# Editing a helical minibinder against pyridoxamine 5'-phosphate oxidase

A valine on one of the target's strands lies directly beneath the binder's second helix, in a largely nonpolar patch bordered by arginines. The target is pyridoxamine 5'-phosphate oxidase from Geodermatophilus, and the binder is a 91-residue minibinder. Every structure and binding outcome here is computed rather than measured.

Target sequence: MTGVRRGPVGGTAAEPAAEHREDLTGEECRRLLGTASRGHLAFTRDALPAIAPVRYAVDADRLVIPARPDSDHLLPPRGAVVVLGVDEFDGWSGWSVTVTGHARTVTDPAGVATWDALGWPGLPDADDGHCYVVLRAGVVRGWRTPAAPAPRRSA

Starting binder: LNAVLQFHLSIYKLLKKEIKKLKYEIKEKKKKIKKMKEEGDDEEEIEEEEEELKELKEELEEVKEILEIKIEEIKDFLEQMEKKLKKMKNQ

A model of the two together, with the target as the first chain:
């Protein structure tokens, strides 16, 4: 028995309605950040906003982002205020978390060794002098799109 | 305002809003601790609340530091824009 193809729907698909979003608590946001490993970093480069895809790991209140010397998301020596966005969607349900905070580039050998210890599958050879962008979480906000109503408990 | 300035300002506003939220939470925590002491609540419970207050105060100071960095970033951006405008007027 083959599956039934649903007929085409004309026009533009309805926008995901913002009024259907549920705000997440800080605790829920931090939990979700721990379940993922990739996101997008928003920063300023040459006085312009820029976005780069990044890997990250959570370490306490820090988000650790590996970088190469030629990466677009290397920050000024004193660091910068940046935003990391992380989201995950499966069909109609998903979540989105943003982390705003101060980030610094760590290039000294002792600092690099500290973050190497987290373990990074597929990270390029250290011969090219890889480094880390370390973001201290200042403001964490997030939301989710509900997939279905929660089951009602029978009395 | 151009897109870059709006990007900076949105982050600035987010940080200011978080500071306001933390100040309110600190105020409410102080009230709770005062009431617990007046009612003779368990000293261990009061100490737990005082530790939470300390953590909130530390968080407030961290967000204030981030805001100060952001203010300097905005000042630097505006100075660069002013220099470019003066060069255009002199040409």
């Amino acid at each position: 028995m083959t599956g039934v193809r649903r007929g085409p729907v004309g026009g533009t698909a309805a926008e995901p309605a913002a009024e259907h979003r549920e705000d997440l608590t800080g605790e829920e946001c931090r939990r979700l950040l721990g379940t993922a490993s990739r996101g997008h970093l928003a920063f300023t480069r040459d006085a312009l906003p820029a976005i780069a895809p990044v890997r990250y790991a959570v370490d306490a209140d820090r988000l650790v982002i590996p970088a190469r010397p030629d990466s677009d998301h290397l920050l000024p020596p004193r660091g910068a205020v940046v935003v990391l966005g992380v989201d995950e969607f499966d069909g109609w349900s998903g979540w989105s978390v943003t982390v705003t905070g101060h980030a610094r580039t760590v290039t000294d050998p002792a600092g690099v060794a500290t973050w190497d210890a987290l373990g990074w599958p597929g990270l390029p050879d250290a011969d090219d002098g890889h480094c880390y962008v370390v973001l201290r979480a200042g403001v964490v906000r997030g939301w989710r799109t509900p997939a279905a109503p929660a089951p009602r408990r029978s009395a | 305002l151009n897109a870059v300035l709006q990007f900076h300002l949105s982050i600035y506003k987010l940080l200011k809003k978080e500071i306001k939220k933390l100040k309110y939470e600190i105020k409410e925590k102080k009230k709770k601790i005062k009431k617990m002491k007046e009612e003779g609540d368990d000293e261990e419970e009061i100490e737990e609340e005082e530790e939470e207050l300390k953590e909130l105060k530390e968080e407030l100071e961290e967000v204030k530091e981030i805001l100060e960095i952001k203010i300097e970033e905005i000042k630097d951006f505006l100075e660069q824009m002013e220099k470019k405008l003066k060069k255009m007027k002199n040409q």

Each trial edits the incumbent, the best binder so far.

## 1. Leucine 14 to glutamate

Assuming the binder acquires leucine 14 to glutamate, the complex is predicted to be about as stable as before. Leu14, on the binder's first helix, rests against target Thr100 and Val139. Glutamate gives up that packing and forms a salt bridge with target Arg141, so the loss and gain may roughly cancel. The starting design remains the incumbent.

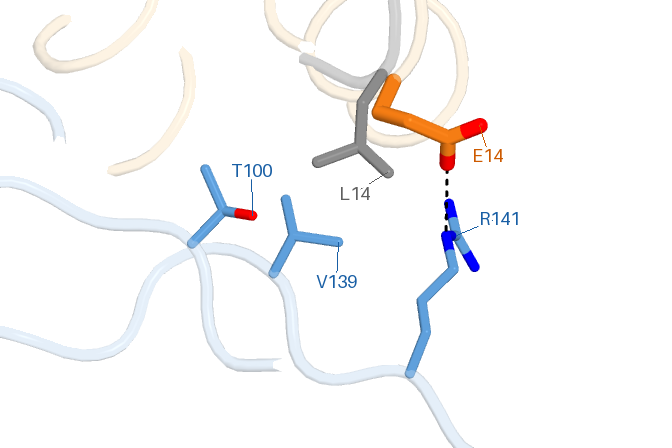
Leucine 14 to glutamate, with the old side chain in gray, the new one in orange, and target Thr100, Val139 and Arg141 in blue. Dashes in these pictures mark polar contacts in a single prediction; a bond that most other predictions lack is treated as absent in the text.

## 2. Isoleucine 66 to glutamate

The binder bearing isoleucine 66 to glutamate is predicted to fall far short of the incumbent. Ile66, on the binder's second helix, covers target Val81 and Gly101, whereas the variant cannot be placed reliably on the target. A charge is probably too costly to bury against this nonpolar surface. Isoleucine stays.

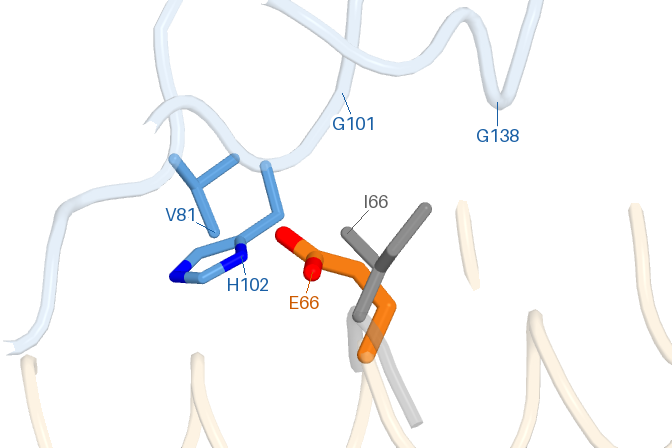
Isoleucine 66 to glutamate, laid onto the earlier pose beside target Val81, Gly101, His102 and Gly138.

## 3. Glutamate 73 to arginine

For the glutamate 73 to arginine variant, we'd expect much weaker binding than the incumbent's. Binder Glu73, further along the second helix, lies against target Val81 and hydrogen-bonds to its backbone. With arginine, no dependable binding arrangement emerges. A carboxylate can accept a hydrogen bond from a backbone amide and arginine's side chain cannot, which may explain the loss. The edit is dropped.

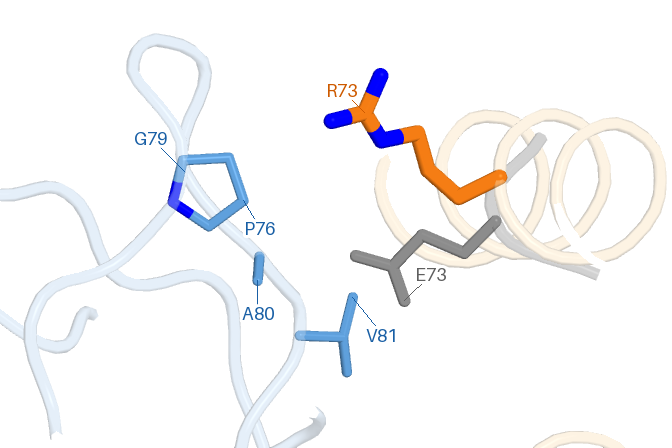
Glutamate 73 to arginine, superimposed on the earlier pose near target Pro76, Gly79, Ala80 and Val81.

## 4. Valine 4 to threonine

Valine 4 to threonine is predicted to improve binding. Val4, near the start of the binder's first helix, contacts target Ala47, Leu48 and Pro49. Threonine still meets the leucine and proline, and it hydrogen-bonds to the backbone of Ala47 in a target loop. The benefit plausibly comes from adding a hydroxyl while keeping valine's compact, branched shape. This variant becomes the incumbent.

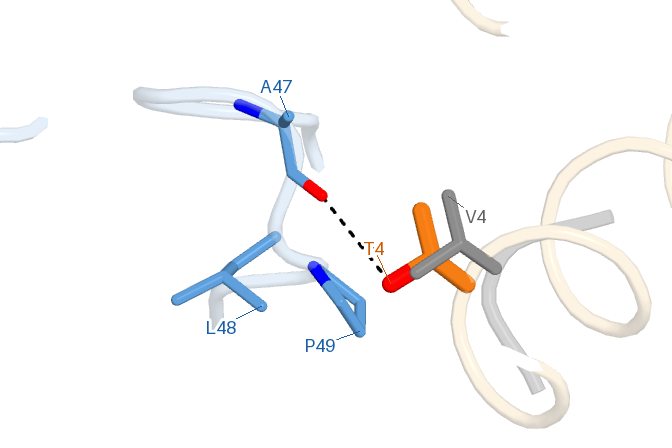
Valine 4 to threonine, with target Ala47, Leu48 and Pro49.

## 5. Leucine 14 to glutamate and glutamate 62 to threonine

If the binder acquires both leucine 14 to glutamate and glutamate 62 to threonine, the complex is expected to be more stable. Binder Glu14 now hydrogen-bonds to target Thr100, retains leucine's contact with target Val139, and lies along target Arg141 in a salt bridge. On the second helix, Thr62 trades a salt bridge with target Arg136 for packing against it, and removes a negative charge near target Asp61. Binder Ile66 also regains contact with target Gly101.

Relief of charge repulsion may help, but the credit cannot be divided, since Glu14 has been tried alone only in an earlier background. Both edits carry forward.

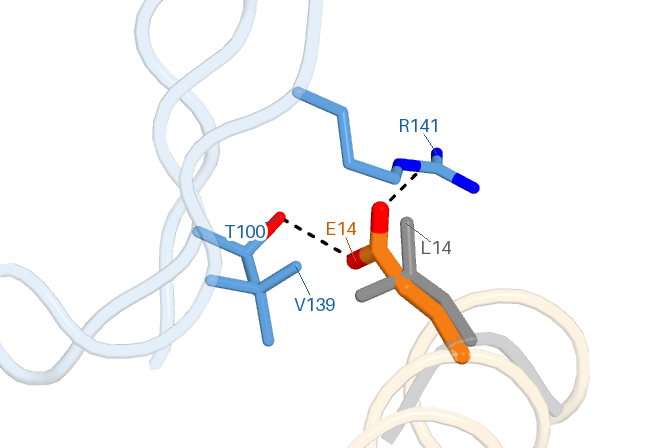
Leucine 14 to glutamate, with target Thr100, Val139 and Arg141.

## 6. Methionine 81 to tyrosine

The binder bearing methionine 81 to tyrosine performs like the incumbent in the predictions. Neither side chain, late in the binder's second helix, holds a consistent contact with the target, which probably explains the indifference. Methionine stays.

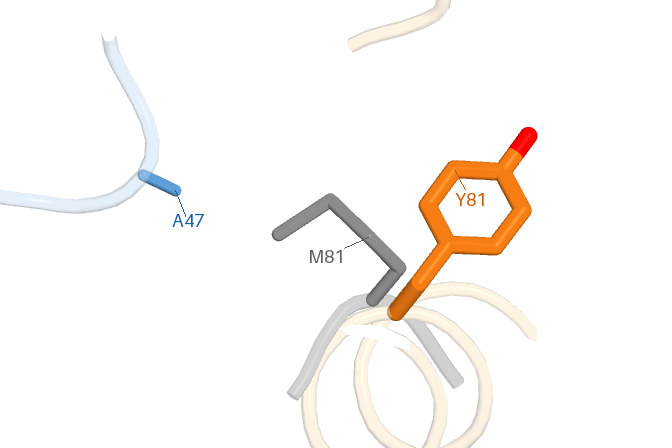
Binder methionine 81 to tyrosine, with target Ala47.

## 7. Leucine 15 to valine and glutamate 65 to proline

With leucine 15 to valine and glutamate 65 to proline together, we'd expect weaker binding than the incumbent's. Either residue at binder position 15 only grazes target Thr100 and Val139. Proline removes the salt bridge from binder Glu65 to target Arg136. Elsewhere, binder Glu14 loses its hold on target Thr100 and Val139, while binder Val63 and Ile66 pick up target Val139 and Gly138, respectively.

Proline lacks an amide hydrogen and may distort the second helix, although neither edit is isolated here. Both are dropped.

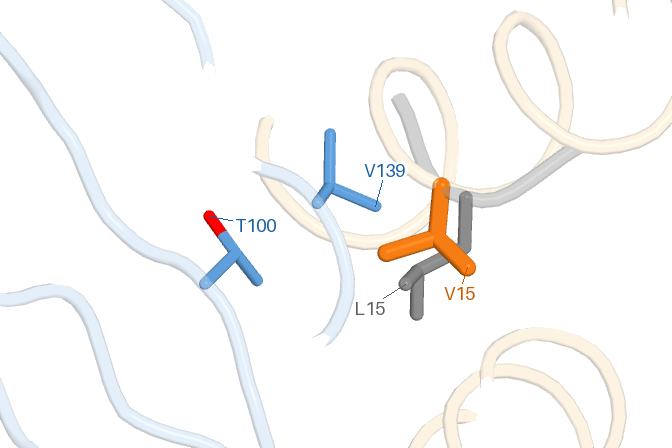
Leucine 15 to valine, with target Thr100 and Val139.

## 8. Threonine 4 to arginine

Threonine 4 to arginine is predicted to impair binding severely. In the incumbent, Thr4 nestles against target Ala47 and Pro49 and bonds to the alanine's backbone. Arginine contacts only target Leu48. The losses spread along the helix: binder Phe7 leaves target Ala42 and Phe43, and binder Glu14 loses its hydrogen bond to target Thr100. The long side chain seems to displace the helix, and threonine stays.

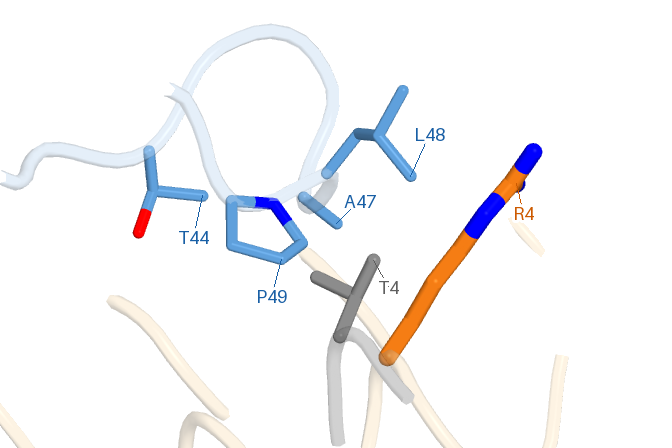
Threonine 4 to arginine, with target Thr44, Ala47, Leu48 and Pro49.

## 9. Lysine 70 to leucine

Assuming the binder takes on lysine 70 to leucine, the modelled complex is about as stable as before. Both side chains lean on target Val81 from the second helix, suggesting that lysine's hydrocarbon stem already does what leucine can. Binder Ala3 gains contact with target Pro49, and binder Ile11 with target Val81, while binder Glu14 lets go of target Thr100 and Val139. The incumbent stands.

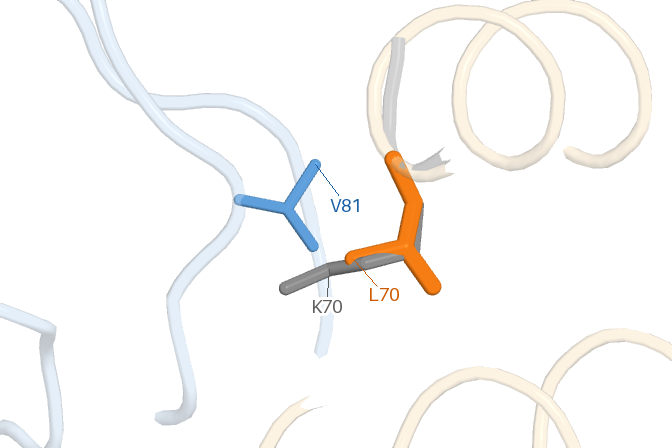
Lysine 70 to leucine, with target Val81.

## 10. Glutamate 59 to tyrosine

The binder bearing glutamate 59 to tyrosine is computed to underperform the incumbent. Glu59, on the binder's second helix, only brushes target Arg30, and tyrosine makes similarly faint contact with target Gly138. These marginal contacts do not explain the decline. The edit is dropped.

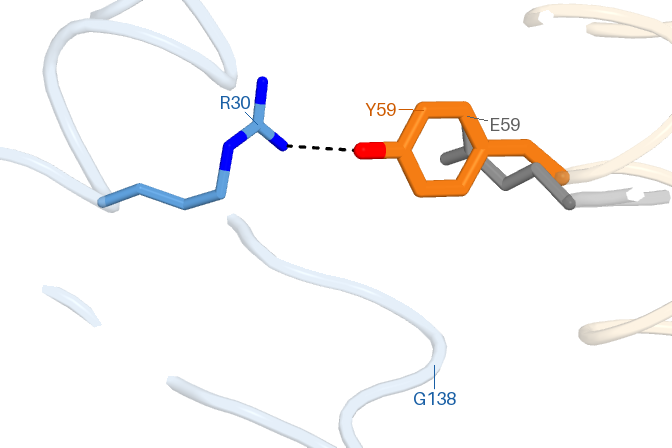
Glutamate 59 to tyrosine, with target Arg30 and Gly138.

## 11. Glutamate 18 to glycine

For the glutamate 18 to glycine variant, we'd expect stronger binding than the incumbent's. Glu18, on the binder's first helix, presses against target Val139, which glycine scarcely reaches. The gains appear elsewhere: binder Leu15 settles on target Thr100, binder Val63 meets target Val139, and binder Glu59 forms a salt bridge with target Arg30. Binder Glu14 loses its hydrogen bond to target Thr100.

Glycine usually costs helix stability, but removing a side chain here may let both helices sit more snugly. This variant becomes the incumbent.

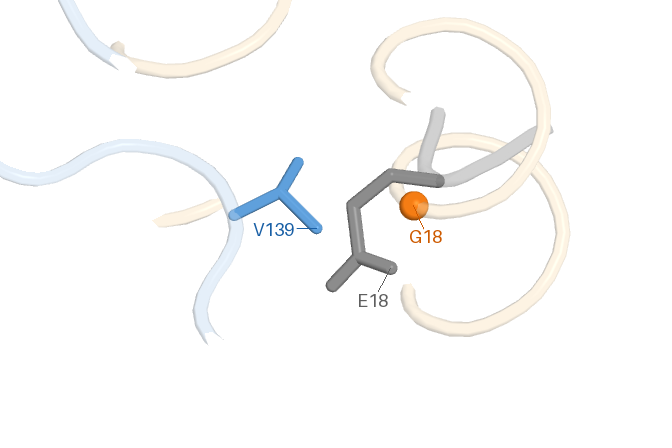
Glutamate 18 to glycine, with target Val139.

## 12. Phenylalanine 7 to alanine and glutamate 14 to arginine

Combining phenylalanine 7 to alanine with glutamate 14 to arginine is predicted to weaken binding greatly. Phe7, on the binder's first helix, spans target Ala42, Phe43 and Pro49, while alanine keeps no lasting contact. Binder Arg14 abandons target Val139 and Arg141, instead hydrogen-bonding to target Thr98 and resting on target Thr100. Lost ring packing and the lost salt bridge could both contribute. Neither edit is kept.

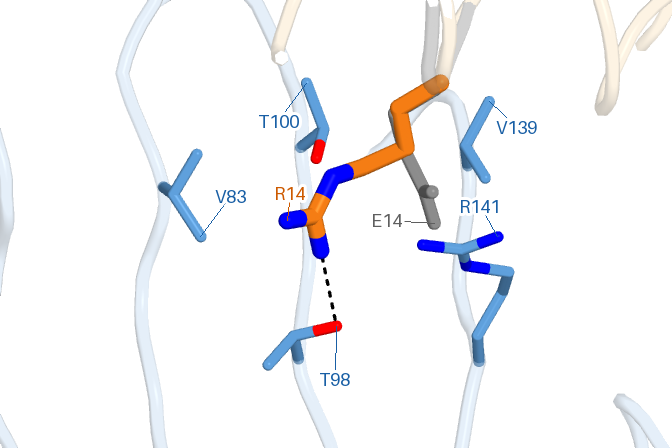
Glutamate 14 to arginine, with target Val83, Thr98, Thr100, Val139 and Arg141.

## 13. Glutamate 59 to aspartate

If the binder acquires glutamate 59 to aspartate, the complex's predicted stability is about unchanged. Aspartate keeps the charge on a shorter side chain, but loses the salt bridge to target Arg30 and finds no regular partner. That bridge therefore seems to contribute little. Glutamate stays.

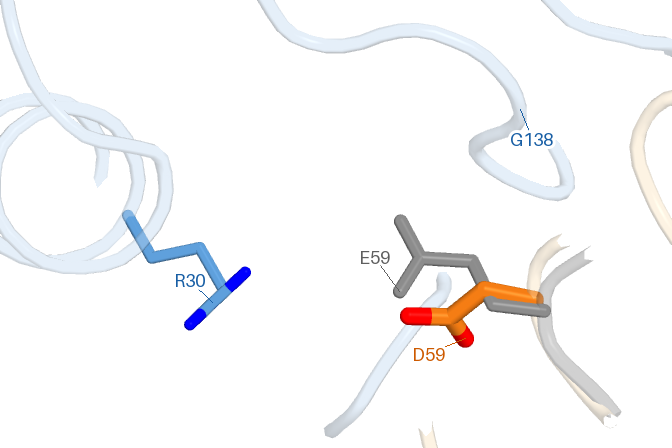
Glutamate 59 to aspartate, with target Arg30 and Gly138.

## 14. Glutamate 45 to aspartate

The binder bearing glutamate 45 to aspartate is expected to match the incumbent. This part of the second helix lies away from the interface, and neither residue engages the target, so a conservative swap probably has little to disturb. The incumbent is unchanged.

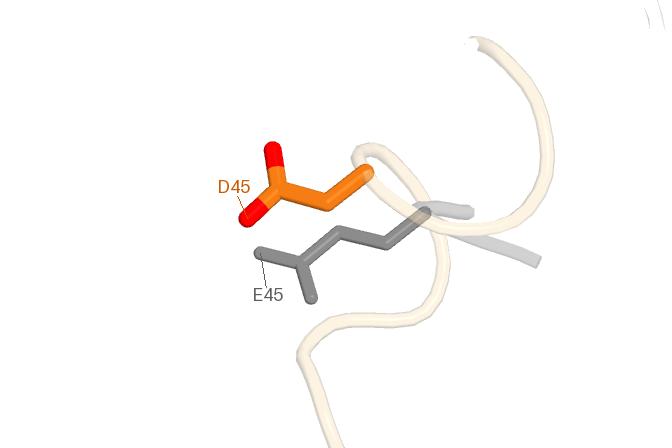
Glutamate 45 to aspartate, with no target residue near enough to draw.

## 15. Phenylalanine 7 to tyrosine and glutamate 59 to tryptophan

For phenylalanine 7 to tyrosine paired with glutamate 59 to tryptophan, we'd expect weaker binding than the incumbent's. Binder Tyr7 keeps the ring's contacts, adds target Thr44, and hydrogen-bonds to the backbone of target Ala42 and Phe43. Binder Trp59 exchanges the salt bridge with target Arg30 for a hydrogen bond to the backbone of target Gly138. Binder Lys17 also no longer sits near the like charge of target Arg141.

These mostly favorable-looking contacts do not account for the result. Burying a hydroxyl may carry a cost, or position 59 may disfavor aromatics, as trial 10 suggests. Both edits are dropped.

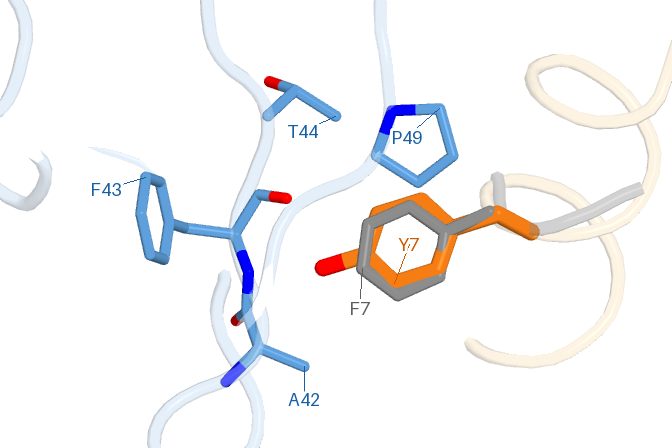
Phenylalanine 7 to tyrosine, with target Ala42, Phe43, Thr44 and Pro49.

## 16. Phenylalanine 7 to leucine

Phenylalanine 7 to leucine is predicted to impair binding. Leucine retains target Pro49 but no longer reaches target Ala42 or Phe43. Nonpolar character alone appears insufficient, and the ring's length and flat face probably matter. Phenylalanine stays.

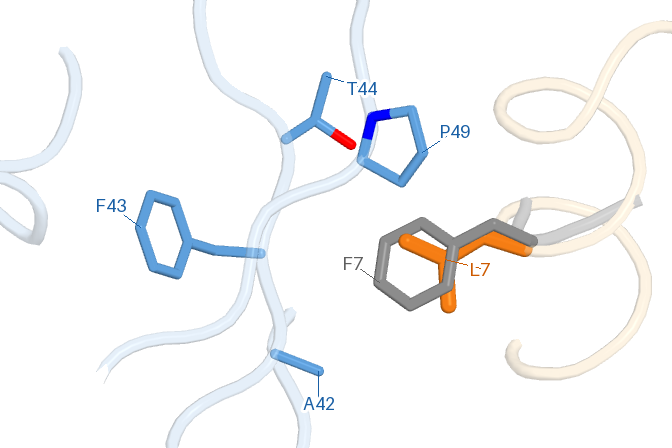
Phenylalanine 7 to leucine, with target Ala42, Phe43, Thr44 and Pro49.

## 17. Glutamate 73 to tryptophan

Assuming the binder acquires glutamate 73 to tryptophan, the complex is predicted to be far less stable. Tryptophan loses both the packing and the backbone hydrogen bond at target Val81, and a new contact between binder His8 and target Thr44 does not compensate. As with arginine in trial 3, a bulkier side chain without a good hydrogen-bond acceptor seems unable to replace glutamate. The edit is dropped.

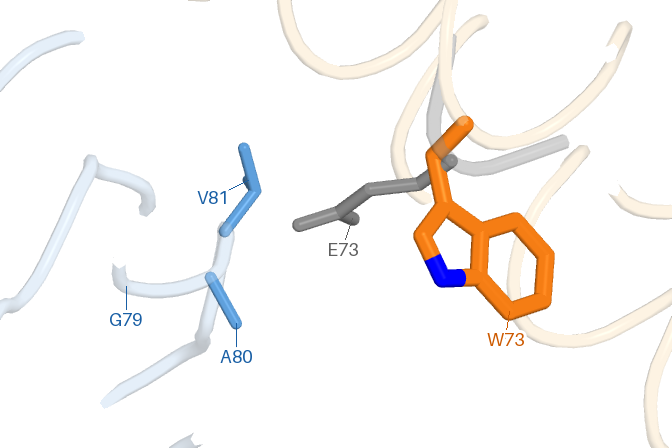
Glutamate 73 to tryptophan, with target Gly79, Ala80 and Val81.

## The final design and what the target wants

The best design comes from trial 11 and is predicted to bind far better than the start. It carries valine 4 to threonine, leucine 14 to glutamate, glutamate 18 to glycine and glutamate 62 to threonine.

Final binder: LNATLQFHLSIYKELKKGIKKLKYEIKEKKKKIKKMKEEGDDEEEIEEEEEELKELKEELETVKEILEIKIEEIKDFLEQMEKKLKKMKNQ

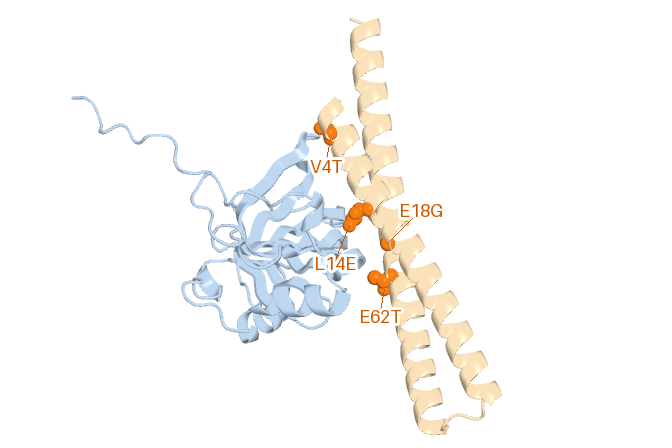
The final complex, with the target in pale blue, the binder in pale orange, and side chains that differ from the start as orange spheres.

On the binder's second helix, the predictions favor nonpolar cover over target Val81 and a hydrogen bond to its backbone. Binder Ile66 and Glu73 supply these, alongside Ile69 and either lysine or leucine at position 70. Binder Thr62 and Glu65 engage target Arg136, though neither is tested alone.

On the first helix, they favor a compact, hydrogen-bonding threonine at position 4 beside target Ala47, and phenylalanine at position 7 across target Ala42, Phe43 and Pro49. Glycine is preferred to glutamate at position 18, opposite target Val139. Binder Glu14, facing target Arg141, is favored in combination with binder Thr62.

The predictions argue against a negative charge at binder position 66, arginine or tryptophan at 73, arginine at 4, smaller side chains at 7 and tyrosine at 59. Less certainly, they also disfavor proline within the second helix and arginine at 14. Close fit appears to matter more to this target than simply adding hydrogen bonds or salt bridges.